Sequence replacements in a minibinder against GspG

The target was GspG, the major pseudopilin of the type II secretion system in Pseudomonadota.

Target sequence: MIIALLAGFVGPRIFSNVDSAKEKTALRQMHSLADALGQYRLDTGSYPTESQGLNALTEQPSDSTSWHGPYLTQQVPLDPWGNPYQWHNPTREKNSVNEVDITSGGKDGNSIVYGF

Starting binder sequence: GKLEEALKELKKKLEENKNNPSAYATIALDIALKLFGKDDIDDIFDELDEFFDIVFEGKVEDIDDLVKAFAFAYKAVEKKKSQ

A model of the two together, with the target as the first chain:
Amino acid sequence: MIIALLAGFVGPRIFSNVDSAKEKTALRQMHSLADALGQYRLDTGSYPTESQGLNALTEQPSDSTSWHGPYLTQQVPLDPWGNPYQWHNPTREKNSVNEVDITSGGKDGNSIVYGF
Amino acid sequence: GKLEEALKELKKKLEENKNNPSAYATIALDIALKLFGKDDIDDIFDELDEFFDIVFEGKVEDIDDLVKAFAFAYKAVEKKKSQ
Repeated sequence: MIIALLAGFVGPRIFSNVDSAKEKTALRQMHSLADALGQYRLDTGSYPTESQGLNALTEQPSDSTSWHGPYLTQQVPLDPWGNPYQWHNPTREKNSVNEVDITSGGKDGNSIVYGF
Repeated sequence: GKLEEALKELKKKLEENKNNPSAYATIALDIALKLFGKDDIDDIFDELDEFFDIVFEGKVEDIDDLVKAFAFAYKAVEKKKSQ
């Protein structure tokens, strides 16, 4: 009875389509990547170039002596839709105060952009 | 205090991005992380779950509803830290 009442109060969210679970997972992954990029920047003085990409978090760039990675405990993950995260330096957000961004193409091209 | 200032910032940024609702989730997350810190990330995600559901399900009808959802989440995270 109490459980049924609570399910009634949160019923729409409990019975919500699980589509938003992948988006939330992507946000967590992007936050973790941004944190690792922050550590990279503390060591090297800058974010990786766009061409160096997110692999700079796990593989020492050739000429870098200030790299003290790896900055992730595992390989750079794919997004929840099985695609690589995109790294943009500078950010491709319009009229943004952010320097860089990580972007997932999302579900059906509904991109999720994590700028910082 | 801090909650009132965060709600003003949130509402301002949501209104500035009214043509791009997909940005609402990252805006809210950024504000919450600045207020509580990255060590509280799991609590922040747990308490912003409803906010994210509204945004990602495309059911944003009124920015004030998002502001209210954030306020509820903020108070819940704050309560967890005081325990």

All structures and all effects on binding were inferred from computed predictions rather than measured.

1. The candidate changing phenylalanine 45 to valine was predicted to bind less tightly than the parent sequence, here the starting binder, and was dropped. Phe45, in a binder loop, had rested against Leu27 and Arg28 on a target helix. With valine the binder could not be placed reliably, perhaps because a side chain branched next to the backbone favored a different loop shape.

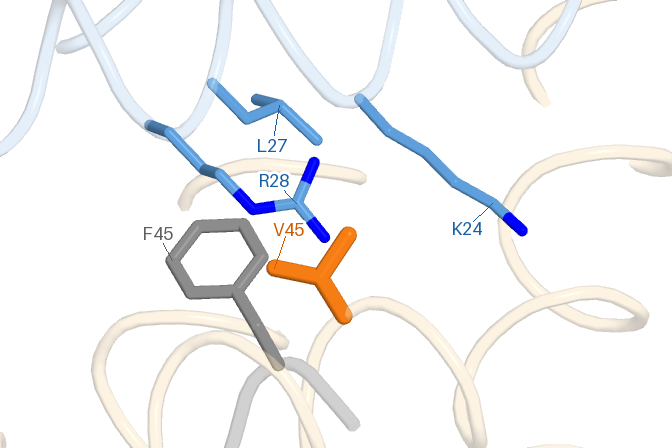
Phenylalanine 45 to valine, with the old side chain in gray, the new one in orange, and target Lys24, Leu27 and Arg28 in blue. Each close-up shows one of several predicted models, with close polar atoms joined by dashes; the text follows the consensus of the predictions, so the two can differ.

2. For phenylalanine 45 to leucine, the prediction was greatly improved binding, and this candidate became the parent sequence. Leucine kept the contacts with target Leu27 and Arg28 and also reached Lys24. The binder shifted, bringing its Ala25 against target Leu27 and its Ser22 against target Ser111, with a hydrogen bond between the backbones of Ser22 and target Val113. Binder Glu50 and Asp53 lost their salt bridges to target Arg13 and Lys24, respectively. The benefit may have come more from this new seating than from leucine's own contacts.

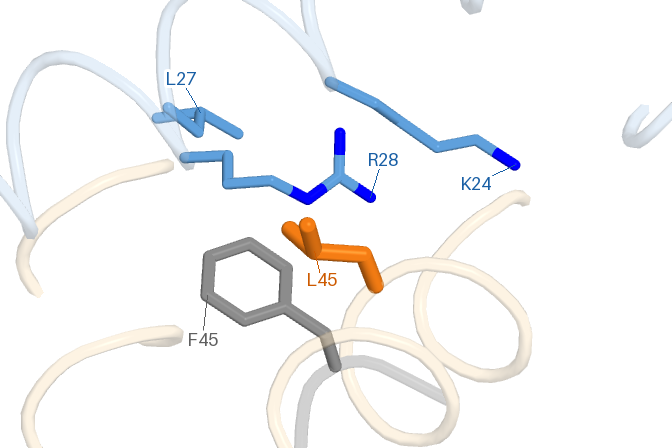
Phenylalanine 45 to leucine, beside target Lys24, Leu27 and Arg28.

3. Predicted binding by the phenylalanine 56 to valine candidate trailed far behind that of the parent sequence, which was kept. Phe56, in the binder's third helix, had packed against target Glu23 and Ile112 and made a backbone hydrogen bond to target Asn110. No dependable complex emerged with valine, which is hydrophobic but was probably too short to stand in for the ring.

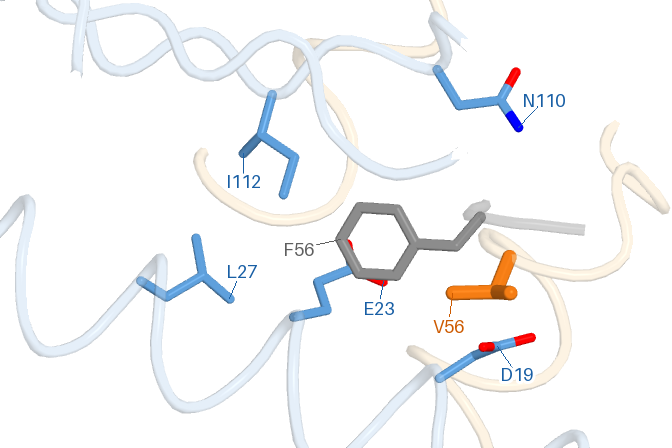
Phenylalanine 56 to valine, near target Glu23, Leu27, Asn110 and Ile112.

4. With aspartate 49 changed to leucine, the modelled complex appeared far less stable than the parent's, and the replacement was discarded. From the third helix, Asp49 had touched target Ser16 and formed a salt bridge with target Lys24. Leucine offers a lysine neither charge nor hydrogen bonding, which may explain why the binder's position became uncertain.

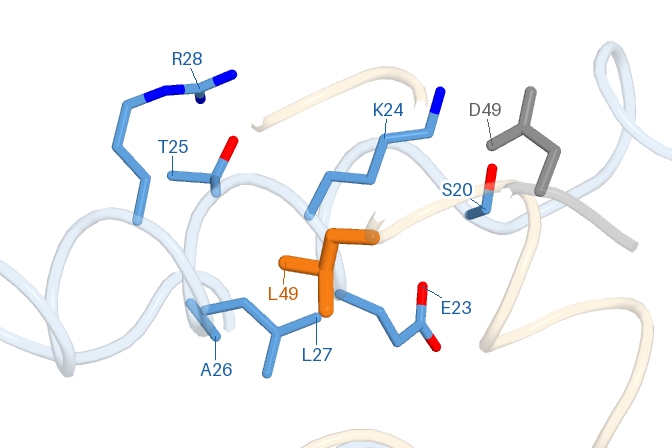
Aspartate 49 to leucine, laid onto the parent's pose, with target Ser20, Glu23, Lys24 and Leu27.

5. In silico, the affinity of the alanine 25 to isoleucine candidate declined sharply relative to the parent sequence, so alanine stayed. Ala25, in the binder's second helix, had lain against target Leu27. The candidate had no convincing docked arrangement, suggesting that this spot lacked room for a larger, branched side chain.

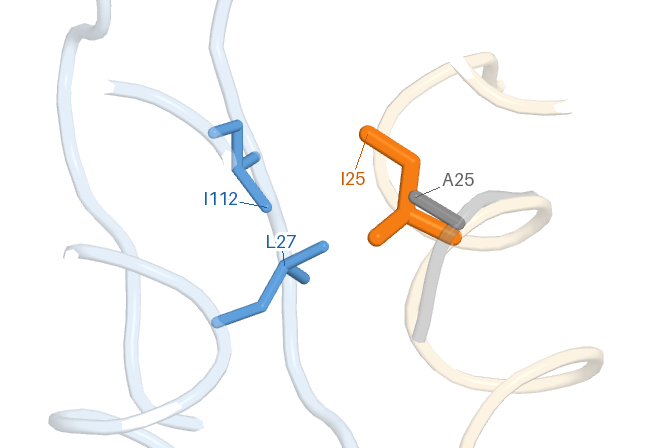
Alanine 25 to isoleucine, laid onto the parent's pose, with target Leu27 and Ile112.

6. Changing leucine 29 to arginine left a much weaker predicted binder than the parent sequence, and the replacement was not kept. Leu29, a turn further along the second helix, had also contacted target Leu27. Arginine gave no trustworthy placement, plausibly because burying a charge against that hydrophobic side chain was costly.

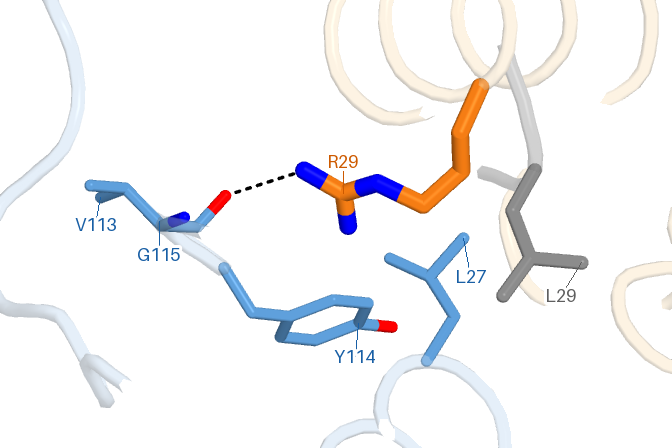
Leucine 29 to arginine, near target Leu27, Val113 and Tyr114.

7. The aspartate 49 to asparagine candidate was expected to bind less tightly than the parent sequence and was set aside. The neutral amide still hydrogen-bonded to target Lys24, but the salt bridge was gone. The binder moved, so that its Asp53 paired with Lys24 instead, while its Thr26 and Leu29 no longer packed against target Val113 and Leu27, respectively. Since leucine had fared worse still, hydrogen bonding seemed to make up for only part of the missing charge.

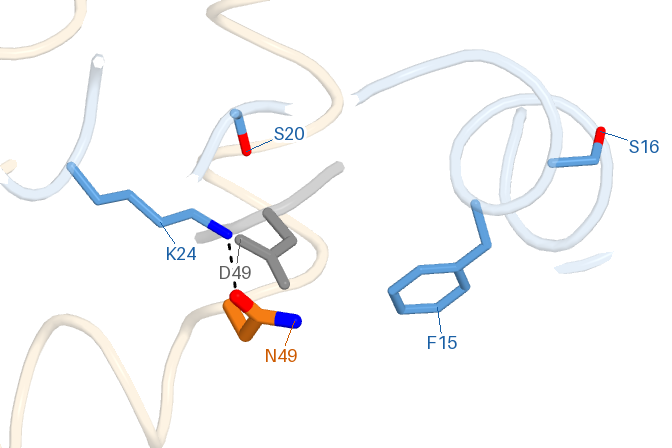
Aspartate 49 to asparagine, with target Phe15, Ser16, Ser20 and Lys24.

8. For phenylalanine 56 to tyrosine, modelling indicated severely impaired binding, and the parent sequence stood. Tyrosine added only a hydroxyl to the ring that had met target Glu23 and Ile112, yet no clear binding mode remained. An aromatic ring alone was apparently insufficient, and the extra length or polarity may have been hard to accommodate.

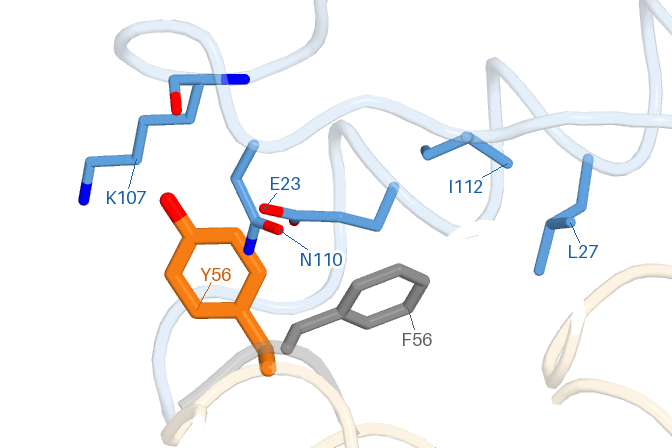
Phenylalanine 56 to tyrosine, laid onto the parent's pose, with target Glu23, Leu27, Asn110 and Ile112.

9. Computed binding by the isoleucine 41 to threonine candidate fell far short of the parent's, so isoleucine was retained. Ile41, in the binder loop, had leaned on target Arg28 and His31, whereas the smaller, more polar threonine only grazed His31. Binder Asp46 also lost its salt bridge to target Lys24. A restored salt bridge between binder Glu50 and target Arg13 apparently could not offset the lost packing.

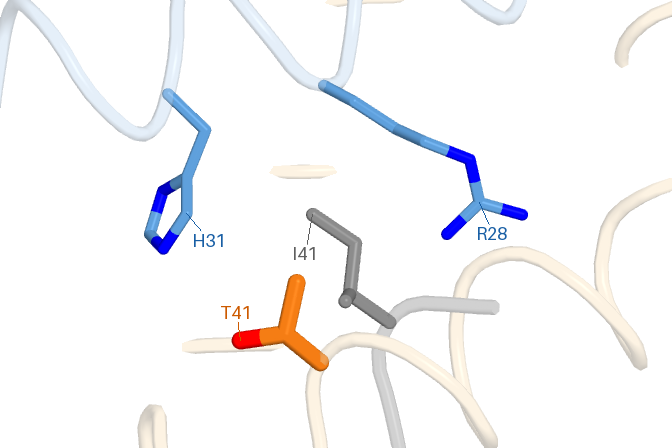
Isoleucine 41 to threonine, beside target Arg28 and His31.

10. Carrying both serine 22 to tyrosine and leucine 45 to tyrosine, the predicted complex appeared far less stable than the parent's, and neither replacement was adopted. Ser22, in the second helix, had sat against target Ser111 and bonded to the backbone of target Val113, while Leu45 had contacted target Lys24, Leu27 and Arg28. The candidate could not be docked with confidence. Either bulky ring might have crowded its site, but their effects could not be separated.

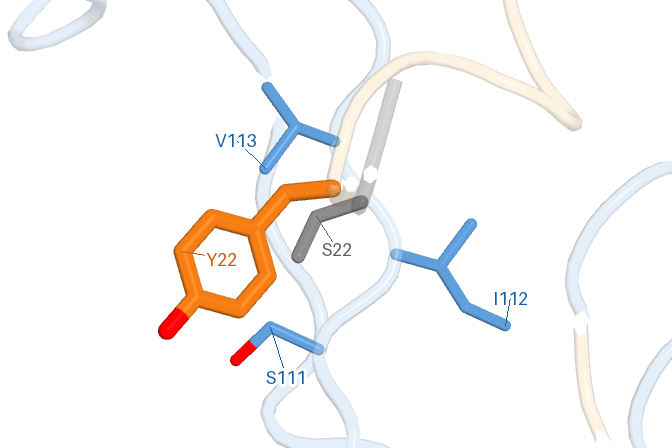
Serine 22 to tyrosine, laid onto the parent's pose, with target Ser111, Ile112 and Val113.

11. With leucine 45 to valine and phenylalanine 56 to aspartate, computed affinity dropped steeply relative to the parent sequence, which remained in place. No reliable structure showed what became of the Leu45 contacts along the target helix or the Phe56 contacts with target Glu23 and Ile112. Aspartate may have been repelled by Glu23, but valine at 45 had already been unfavorable in the starting binder, so both could have contributed.

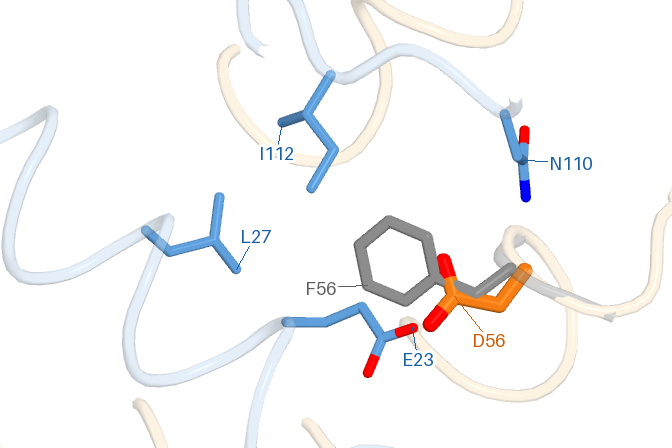
Phenylalanine 56 to aspartate, laid onto the parent's pose, with target Glu23, Leu27, Asn110 and Ile112.

12. Changing phenylalanine 56 to alanine gave a far weaker predicted binder than the parent sequence, and it was rejected. Alanine scarcely reached target Glu23 and lost the contacts with target Ile112 and Asn110. The binder shifted, and its Ile41 came away from target Arg28. As with valine, a small side chain seemed unable to fill the ring's space.

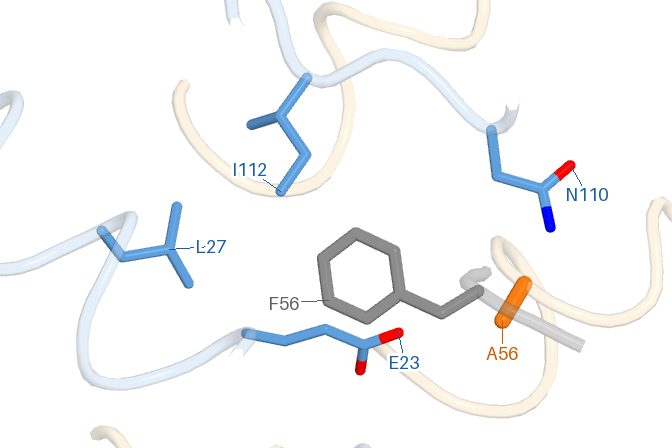
Phenylalanine 56 to alanine, near target Glu23, Leu27, Asn110 and Ile112.

13. The candidate combining serine 22 to glycine with leucine 33 to phenylalanine was predicted to bind less tightly than the parent sequence and went no further. Gly22 kept the backbone hydrogen bond to target Val113 but lost the packing against target Ser111. Phe33, in the second helix, contacted target His31 as leucine had. In the shifted complex, binder Thr26, Leu29 and Asp30 lost interactions with target Val113, Leu27 and Tyr114, respectively. Either glycine's flexibility or phenylalanine's bulk could have unsettled the helix.

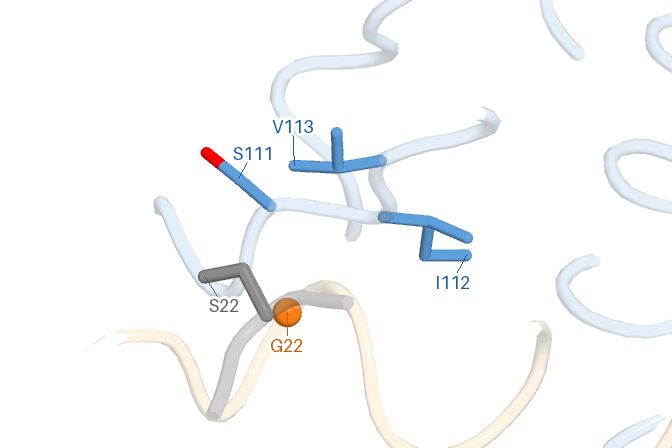
Serine 22 to glycine, beside target Ser111, Ile112 and Val113.

14. For threonine 26 to tryptophan, the prediction was greatly impaired binding, leaving the parent sequence unchanged. Thr26, in the second helix, had hydrogen-bonded to the backbone of Val113 and packed against Val113 and Tyr114 on a target strand. With tryptophan, the binding arrangement was unresolved. Its large ring probably could neither fit so close to the strand nor reproduce threonine's hydrogen bond.

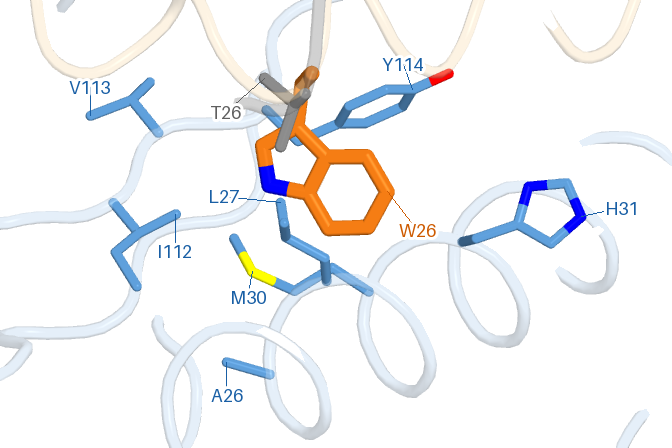
Threonine 26 to tryptophan, with target Leu27, Met30, His31, Val113 and Tyr114.

15. With asparagine 20 to valine and aspartate 49 to threonine, modelled binding lagged far behind the parent's, and both replacements were dropped. Asn20, in a binder loop, had hydrogen-bonded to the backbone of target Lys94, and Asp49 had paired with target Lys24. No credible complex was obtained. Valine lacks a hydrogen-bonding side chain and threonine lacks a charge, so either loss may have mattered.

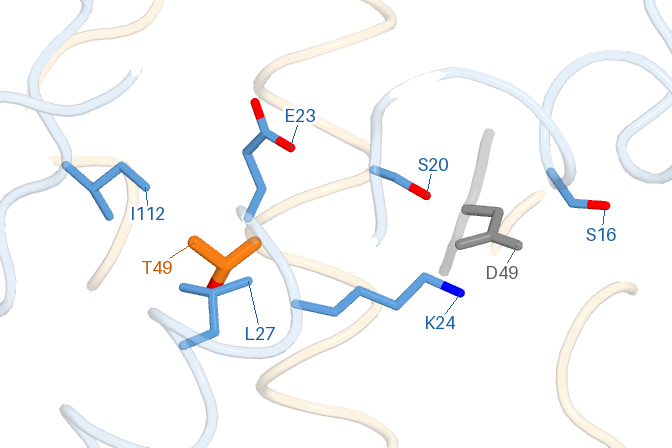
Aspartate 49 to threonine, laid onto the parent's pose, with target Ser16, Ser20, Glu23 and Lys24.

16. Carrying alanine 23 to serine and leucine 45 to proline, the modelled complex appeared more stable than the parent's, and both replacements were kept. In the second helix, Ala23 had only brushed target Glu93 and Val113, whereas Ser23 hydrogen-bonded to Glu93. Pro45 made no consistent target contact, but the binder shifted and its Ile41 took up target Lys24 and Leu27, former partners of Leu45, while leaving His31. Binder Asp53 reached target Val18, and binder Ala25 left target Leu27. The new hydrogen bond, a loop reshaped by proline, or both could have helped, as neither replacement was tried alone.

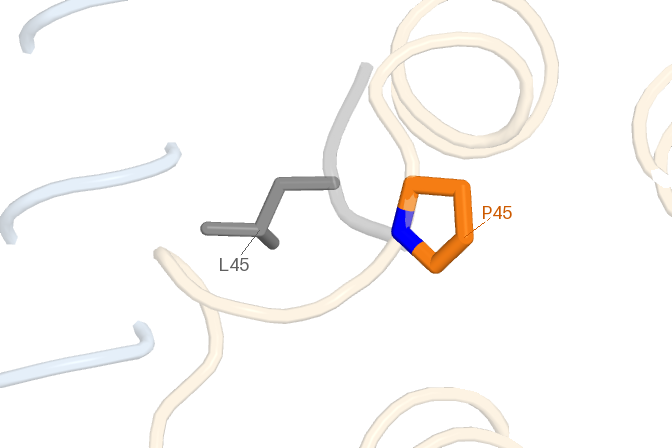
Leucine 45 to proline, with the old binder laid onto the new pose and no target residue close enough to be drawn.

The best design overall was candidate 16, which differed from the start by alanine 23 to serine and phenylalanine 45 to proline. It was predicted to bind far better than the starting binder, with a confidently modelled interface.

Final binder sequence: GKLEEALKELKKKLEENKNNPSSYATIALDIALKLFGKDDIDDIPDELDEFFDIVFEGKVEDIDDLVKAFAFAYKAVEKKKSQ

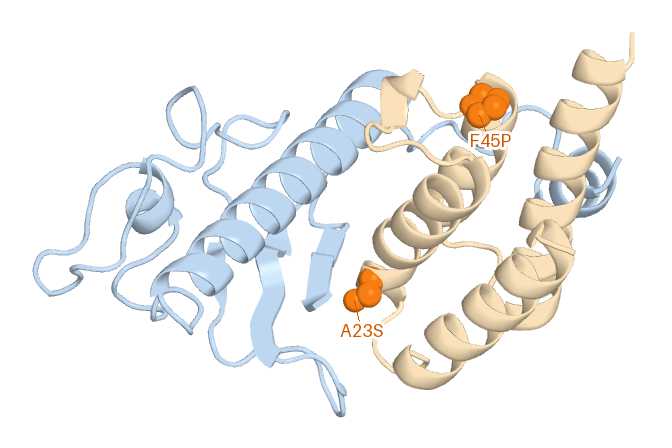
The whole final complex, with the target in pale blue, the binder in pale orange, and side chains that differ from the start as orange spheres.

The predictions favored a binder that covered the target helix around Leu27 with well-fitted hydrophobic side chains. In the final design, binder Leu29, Ile41, Phe52 and Phe56 all met that residue, and binder Leu33 lay against target His31. Position 56 preferred phenylalanine to both smaller side chains and tyrosine. Beside this patch, binder Asp49 and Asp42 paired with target Lys24 and Arg28, respectively, and every candidate that removed the charge at 49 fared worse. The binder's third helix also covered target Phe15 and Val18.

Along target Ser111 to Tyr114 and the loop bearing target Glu93 and Lys94, the predictions favored compact polar residues: binder Asn20, Ser22, Ser23, Thr26 and Asp30, although only Thr26 was replaced on its own. Binder position 45 needed no steady target contact and seemed to act through the seating of the loop, with leucine, or proline alongside Ser23, preferred to phenylalanine or valine. The predictions argued against bulk at binder positions 25 and 26, a positive charge at 29, a small polar residue at 41, a neutral residue at 49, and giving up phenylalanine at 56.